The surface this binder covers on its target, a DUF2383 domain-containing protein from Pseudomonadaceae, is mostly helical: a patch of leucines and alanines bordered by arginines and glutamates, with a short proline-containing loop at one end. The binder is a 92-residue minibinder that lays its first two helices across it. All structures and outcomes here come from computation, not from experiment.

Target sequence: MHRQASELQAAYLGEVRGENFFLGLAEQLPEGAASMLLLARLERQTGLRMARLLQRHGLPLGDTAHAAAQGRQRAADWLGLGWSQTLEKLEVLVAPYVQRYDSLAIEGDDDDRDILDELAEHERALLEFTRLARQGQISAAKATITRLLAVPA

Starting binder: GLTPRQRSYLAQFREIVEIAKRQAARAKEQGLSEEEREENRQEFVDYALQSAAENAAYDAELDDEDNEPTEESQAEYQRVLDEYLAQIRAVQ

Backbone model:
């Protein structure tokens, strides 16, 4: 539990950072704002699932304000990128987390598995979104995300 | 008065309203089509609605007496939230 406790908290804080990152991108991009808002919705949903998981284990949420600020700062660091450049950087950013979260789910407790499977699926969907959007298939890209959202579109 | 968590949620929604206004001004300045601007507006609405639903679901699972709303605090919370949603829907 000690080793996984740190990984669970880091994953939660990553969702907080990601939500704020996508909100920042939505504010500053002329093209793709709707897509960034959609990604922020998924980050928030998955983040609240991770918060519940941490609470089940009596684990602290961590420094959420700092994570949020990190997300907004990352978006600000990307100021001036066009949509295509933004998607390219996003793919590079997301790709390492796919295997990381797959491993977290495989190694997780049985009681956590459905939430950890959601986290892994979220990251795979984010990568797929990025790849489809780079091919100009924005409707298909959005569908990879909307099928994961609990509140119907 | 509002509970500490209700105040925090409303601050988040106020931030979303301000982001929506700034994005709309940028979209208009850049000459985005009305279809694109409507899509952005709808996504801000959907973001706010989903956030409110998720906040409520999360609160329902917490055992937190300091954030136990009164009828009055819940009504005020809902009134302000509805005003923020109306502002998002009205963004030009």
């Amino acid at each position: 539990m000690h080793r996984q406790a740190s990984e669970l908290q880091a994953a939660y804080l990553g969702e907080v950072r990601g939500e704020n990152f996508f909100l920042g991108l939505a504010e500053q991009l002329p093209e793709g704002a709707a897509s960034m808002l959609l990604l922020a919705r998924l980050e928030r949903q998955t983040g609240l699932r991770m918060a519940r998981l941490l609470q089940r284990h009596g684990l602290p949420l961590g420094d959420t304000a700092h994570a949020a600020a990190q997300g907004r700062q990352r978006a600000a660091d990307w100021l001036g990128l066009g949509w295509s450049q933004t998607l390219e950087k996003l793919e590079v950013l997301v790709a390492p987390y796919v295997q990381r979260y797959d491993s977290l789910a495989i190694e997780g407790d049985d009681d956590d598995r459905d939430i950890l499977d959601e986290l892994a699926e979220h990251e795979r969907a984010l990568l797929e979104f990025t790849r489809l959007a780079r091919q100009g298939q924005i409707s298909a890209a959005k569908a990879t995300i909307t099928r994961l959202l609990a509140v119907p579109a | 008065g509002l509970t500490p968590r209700q105040r925090s949620y409303l601050a988040q929604f106020r931030e979303i309203v301000e982001i929506a206004k700034r994005q709309a001004a940028r979209a208009k300045e850049q000459g985005l089509s009305e279809e694109e601007r409507e899509e952005n507006r709808q996504e801000f609405v959907d973001y706010a609605l989903q956030s409110a639903a998720e906040n409520a679901a999360y609160d329902a699972e917490l055992d937190d007496e300091d954030n136990e709303p009164t009828e009055e605090s819940q009504a005020e919370y809902q009134r302000v939230l509805d005003e923020y949603l109306a502002q998002i829907r009205a963004v030009q």

At the start, binder helix 1 reaches target E27 and R72, while helix 2 runs along the target helix carrying L37, R41 and R44. Each round makes substitutions in the template, meaning the best design so far.

Round 1 is I19Q/Y47L, and the predicted verdict is a severely impaired binder. In the template, Y47 on helix 2 hydrogen-bonds to target E19 and rests against target L23, A40 and R41, while I19 on helix 1 only grazes target E27 and R72. The variant cannot be placed reliably on the target, so there are no new contacts to read. Leucine has neither the reach nor the hydroxyl of tyrosine, which makes Y47L the likelier culprit, though the pair does not separate the two. Neither is kept.

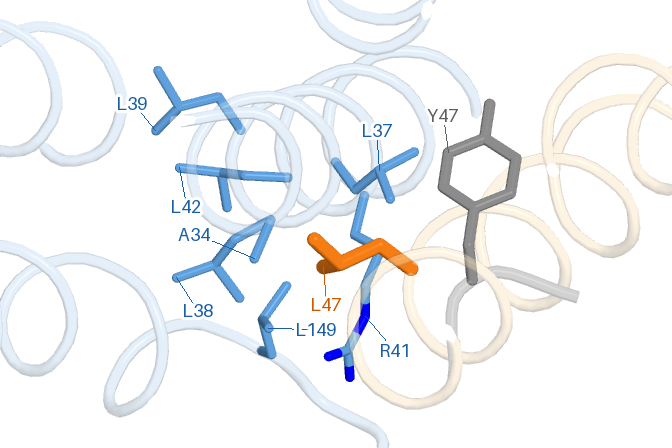
Y47L, with the variant laid onto the earlier pose near target L37, L38 and R41; the old side chain is gray, the new one orange and target residues blue. Only one of the repeated predictions is pictured each time, with dashes for its possible hydrogen bonds; some don't hold up in repeat predictions, and the text doesn't count them.

In round 2 it is S51R/N67E that is assessed, and its predicted binding is stronger than the template's. S51 on helix 2 touches and hydrogen-bonds to target R44. The arginine still lies against R44, despite their like charges, and forms a salt bridge with target E19. Binder position 67, in a loop, has no lasting contact in either form.

The neighbors adjust too. Binder E54 gains a salt bridge with target R44, and binder Q50 trades its hydrogen bond to target Q45 for one to the backbone of target R41. Binder Q12 and I16 let go of target R44 and L23, respectively. The gain could come from either substitution or from this wider rearrangement. Both substitutions enter the template.

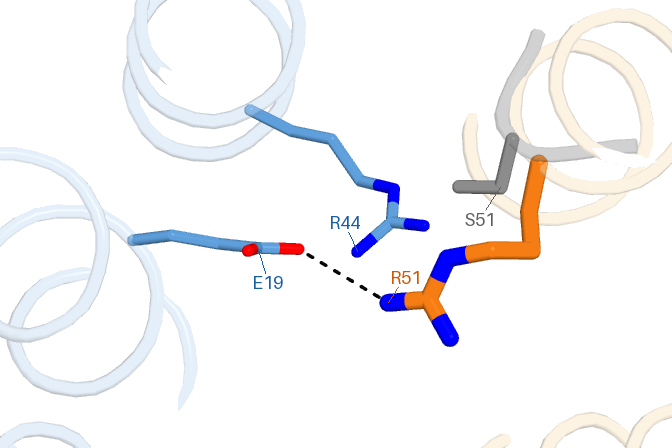
S51R, shown with target E19 and R44.

So, round 3, Q23K/E43K versus the template: the variant is predicted to bind more weakly. E43 on helix 2 forms a salt bridge with target R41 and lies across target A34, L37 and L38, and lysine keeps only A34. On helix 1, Q23 touches target E27 and A33 and hydrogen-bonds to the backbone of target L29. K23 loses A33 but adds a bond to the backbone of target A26. The whole binder shifts, and its E15 loses a salt bridge with target R72. A positive charge beside target R41 is a plausible cause, though it is not tested alone. The template stays.

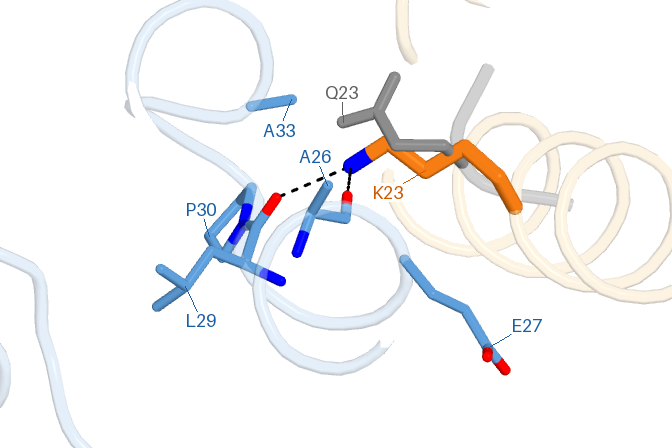
Q23K, shown with target A26, E27, L29, P30 and A33.

Round 4 is E34P, and the computed verdict is an equivalent binder. Neither glutamate nor proline makes a stable target contact from this spot at the start of helix 2. Proline is often tolerated in a helix's first turn, which may be why it costs nothing. It is not carried forward.

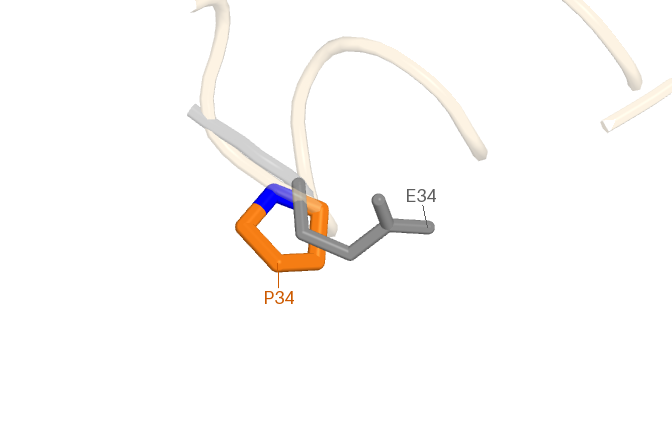
E34P, with no target residue close enough to be drawn.

Round 5 assesses I19N/Q50W, whose modelled binding is weaker than the template's. Binder I19 now sits against target L23 and E27, which asparagine hardly reaches. Q50 on helix 2 hydrogen-bonds to both the backbone and the side chain of target R41. Tryptophan spreads over target R41, R44 and Q45 but makes neither bond. Binder E39 also loses its salt bridge with target K142. The broader contact apparently fails to repay what is lost, but either substitution could be responsible, and both are dropped.

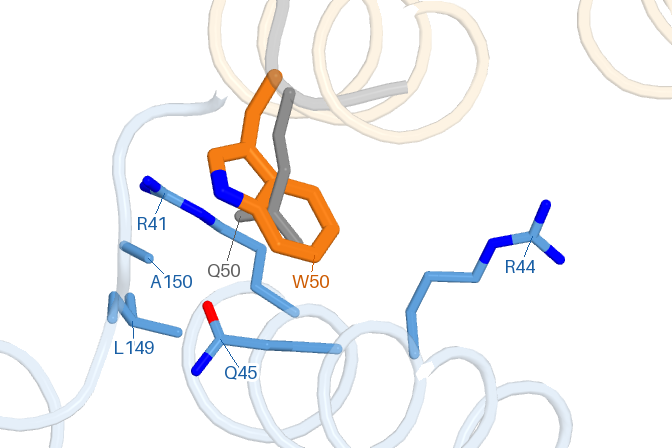
Q50W, shown with target R41, R44, Q45 and L149.

So, E39Y versus the template in round 6: they are expected to bind about the same. E39 on helix 2 touches target A34 and pairs with target K142, and tyrosine keeps only the A34 contact. Meanwhile binder A27 meets target P30, and binder N40 moves its hydrogen bond from the backbone of target A34 to that of P30. The salt bridge seems either dispensable or offset by these adjustments. E39 stays.

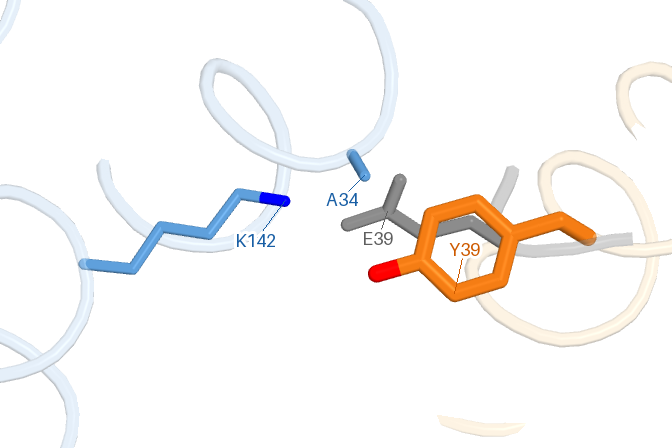
E39Y, shown with target A34 and K142.

Round 7 is R51A, and the predicted verdict is an equivalent binder. Alanine still touches target R44, but both the salt bridge with target E19 and the like-charge approach to R44 are gone. Perhaps that attraction and repulsion roughly cancel, or perhaps arginine and alanine both suit a helix better than serine does. Either way, the E19 bridge alone is a poor explanation for round 2. The template keeps R51.

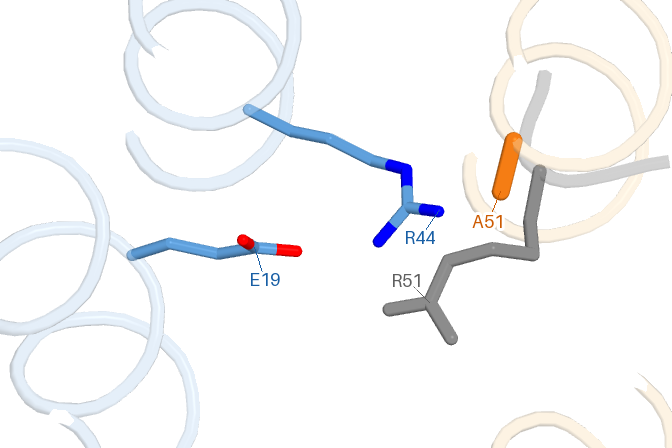
R51A, shown with target E19 and R44.

In round 8 it is R22Y/E39V that is assessed, and its computed binding is weaker than the template's. R22 on helix 1 lies against target E27 and forms a salt bridge with it, while tyrosine keeps the contact without the charge. Valine at binder position 39 only brushes target A34 and K142. Each helix thus gives up a salt bridge, and the combined loss may be what hurts. Neither substitution is kept.

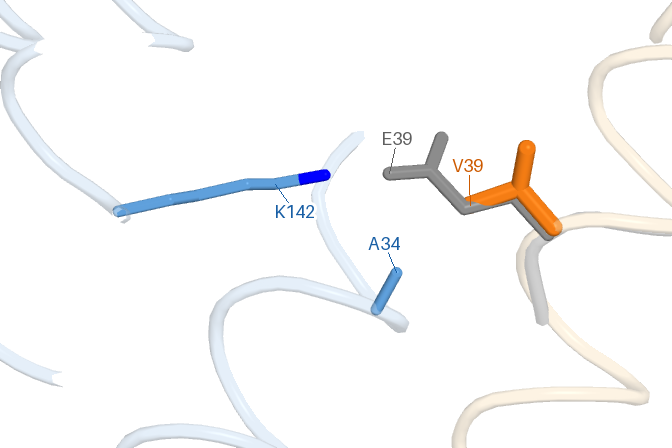
E39V, shown with target A34 and K142.

So, round 9, E43I/D46Y versus the template: predicted binding is about the same. Isoleucine at binder position 43 keeps target A34 but loses target L37, L38 and the R41 salt bridge. A turn further along helix 2, D46 scarcely meets target R41, whereas tyrosine rests on the target's terminal A153 and hydrogen-bonds to its backbone. A gain may be balancing a loss, or both may matter little. The template is unchanged.

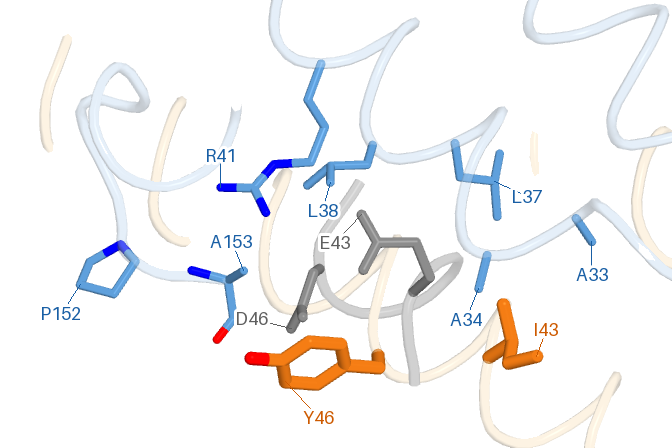
E43I/D46Y, shown with target A34, L37, L38, R41 and A153.

Round 10 is R22Y/E43Q, and the modelled verdict is an equivalent binder. Binder Y22 again touches target E27 without a salt bridge. Binder Q43 preserves the contacts with target A34, L37 and L38 but gives up the charge pairing with target R41. Two salt bridges disappear at no clear cost, so simply counting them does not explain round 8. The pair is not adopted.

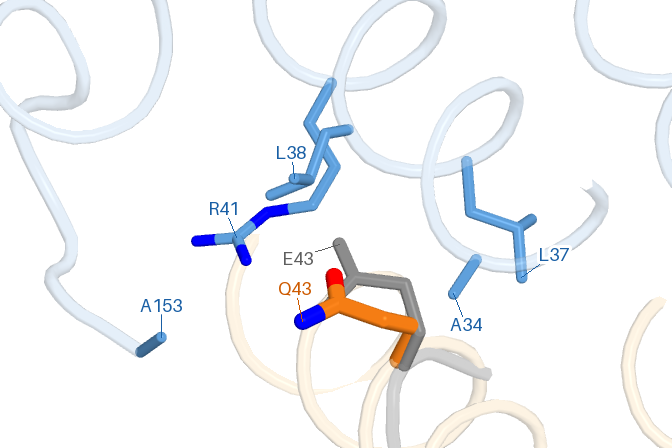
E43Q, shown with target A34, L37, L38 and R41.

Round 11 assesses I19R/R51W, whose predicted binding is weaker than the template's. Arginine at binder position 19 gains a salt bridge with target E27 but loses isoleucine's contact with target L23. Tryptophan at 51 stays against target R44 without bridging to target E19, and binder E15 parts from target R72. Since alanine also lacks the E19 bridge and is tolerated, the likelier problems are tryptophan's bulk or the loss of a nonpolar side chain at 19. The template stands.

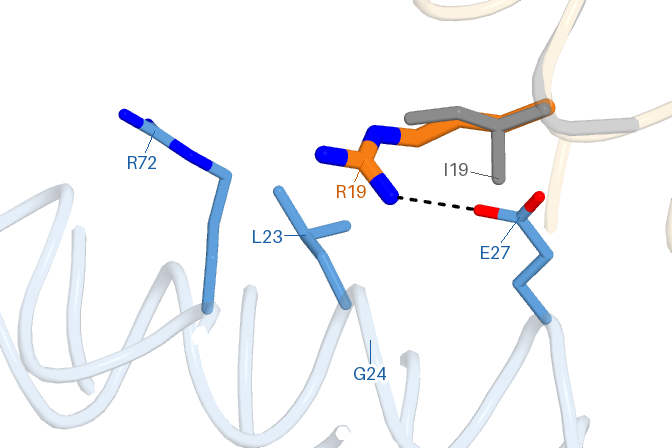
I19R, shown with target L23, G24, E27 and R72.

So, Q23S versus the template in round 12: the variant is predicted to bind more tightly. Serine keeps glutamine's contact with target E27, gives up target A33, and hydrogen-bonds to the target backbone at A26 instead of L29. Around it, binder R26 and A27 settle against target P30, and binder N40 gains a hydrogen bond to that proline's backbone. The shorter side chain probably lets the binder close in on the target loop. Lysine also reached target A26 in round 3, so small size may matter more than that bond. As a lone substitution, Q23S earns the credit, and it joins the template.

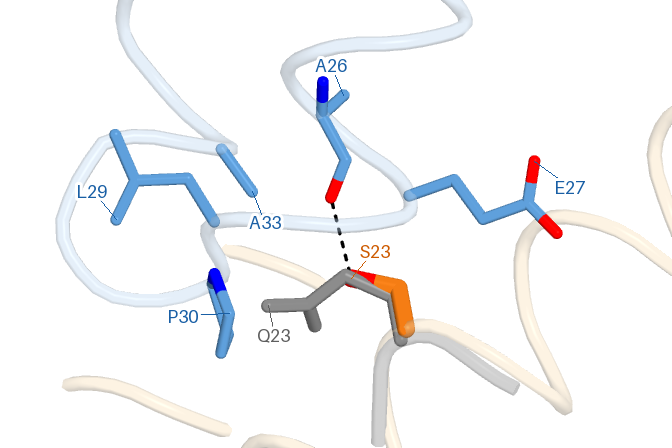
Q23S, shown with target A26, E27, L29, P30 and A33.

Round 13 is R26N, and the computed verdict is an equivalent binder. On helix 1, asparagine retains arginine's hydrogen bond to the backbone of target E27 and its contact with target P30, losing only target Q28. Neither length nor positive charge seems essential here. R26 stays.

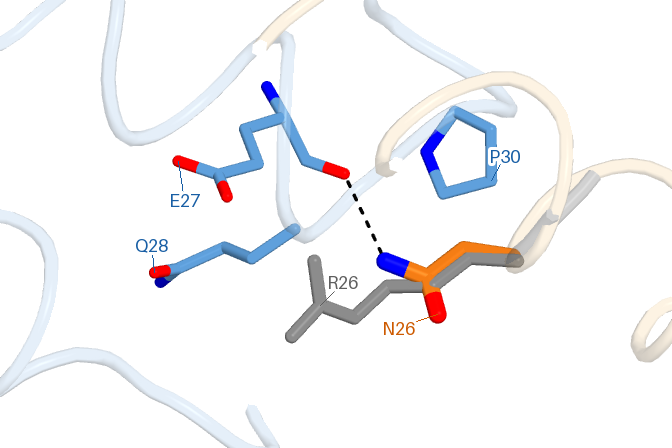
R26N, shown with target E27, Q28 and P30.

In round 14 it is E39V alone that is assessed, and its expected binding is on par with the template's. Glutamate's contact with target A34 and salt bridge with target K142 dwindle to glancing contacts. As with tyrosine, the bridge looks optional. The setback in round 8 may therefore need both substitutions, although the template has since gained S23, so the comparison is imperfect. E39 is retained.

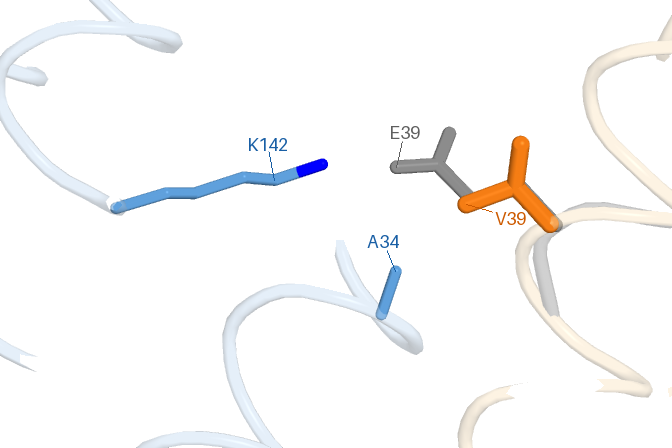
E39V, shown beside target A34 and K142.

So, round 15, E54W versus the template: they are predicted to bind about equally. E54 on helix 2 forms a salt bridge with target R44 and touches target L48. Tryptophan loses the bridge and lies against target Q45 and L48, while binder Q50 loses its hydrogen bonds to target R41. Added packing may compensate for the polar losses, but the substitution is not taken up.

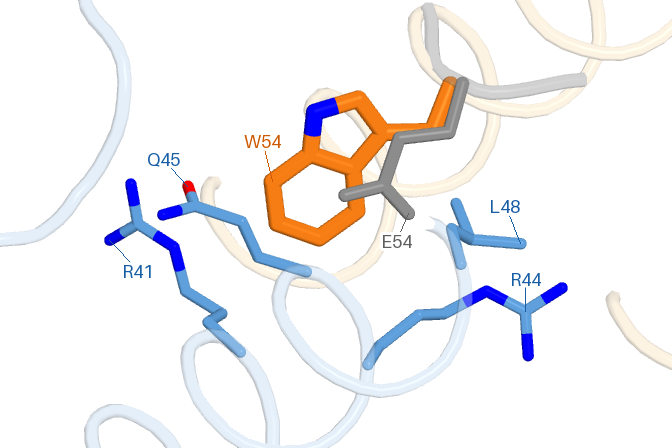
E54W, shown with target R41, R44, Q45 and L48.

The best design overall is the round 12 variant, carrying Q23S/S51R/N67E. It is predicted to bind better than the start, and its interface is modelled with confidence.

Final binder: GLTPRQRSYLAQFREIVEIAKRSAARAKEQGLSEEEREENRQEFVDYALQRAAENAAYDAELDDEDEEPTEESQAEYQRVLDEYLAQIRAVQ

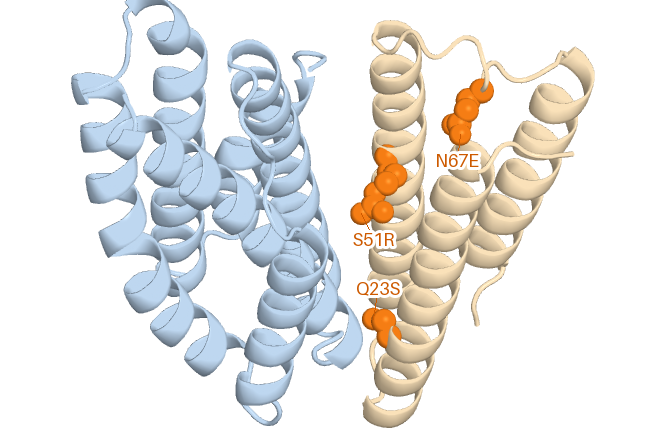
The final complex, with the target pale blue, the binder pale orange and the side chains changed by Q23S/S51R/N67E as orange spheres.

For this target, the predictions favor a binder whose helix 2 covers the nonpolar patch, with F44 on target L37 and a tyrosine at 47 that spans target L23, L37, A40 and R41 while bonding to target E19. On helix 1, they favor a small polar serine at 23, with its neighbors close against target P30. Nonpolar I19 and hydrogen-bonding Q50 look worth keeping, though the evidence for them, as for Y47, comes only from paired substitutions.

The binder's charged positions appear more forgiving. Position 51 takes arginine or alanine, 26 arginine or asparagine, 39 glutamate, tyrosine or valine, and 54 glutamate or tryptophan, while 43 accepts neutral side chains in the pairs tried. With the same caution about paired substitutions, the predictions argue against leucine at 47, polar or charged residues at 19, lysines at 23 and 43, tryptophan at 50 or 51, and removing the charges at 22 and 39 together.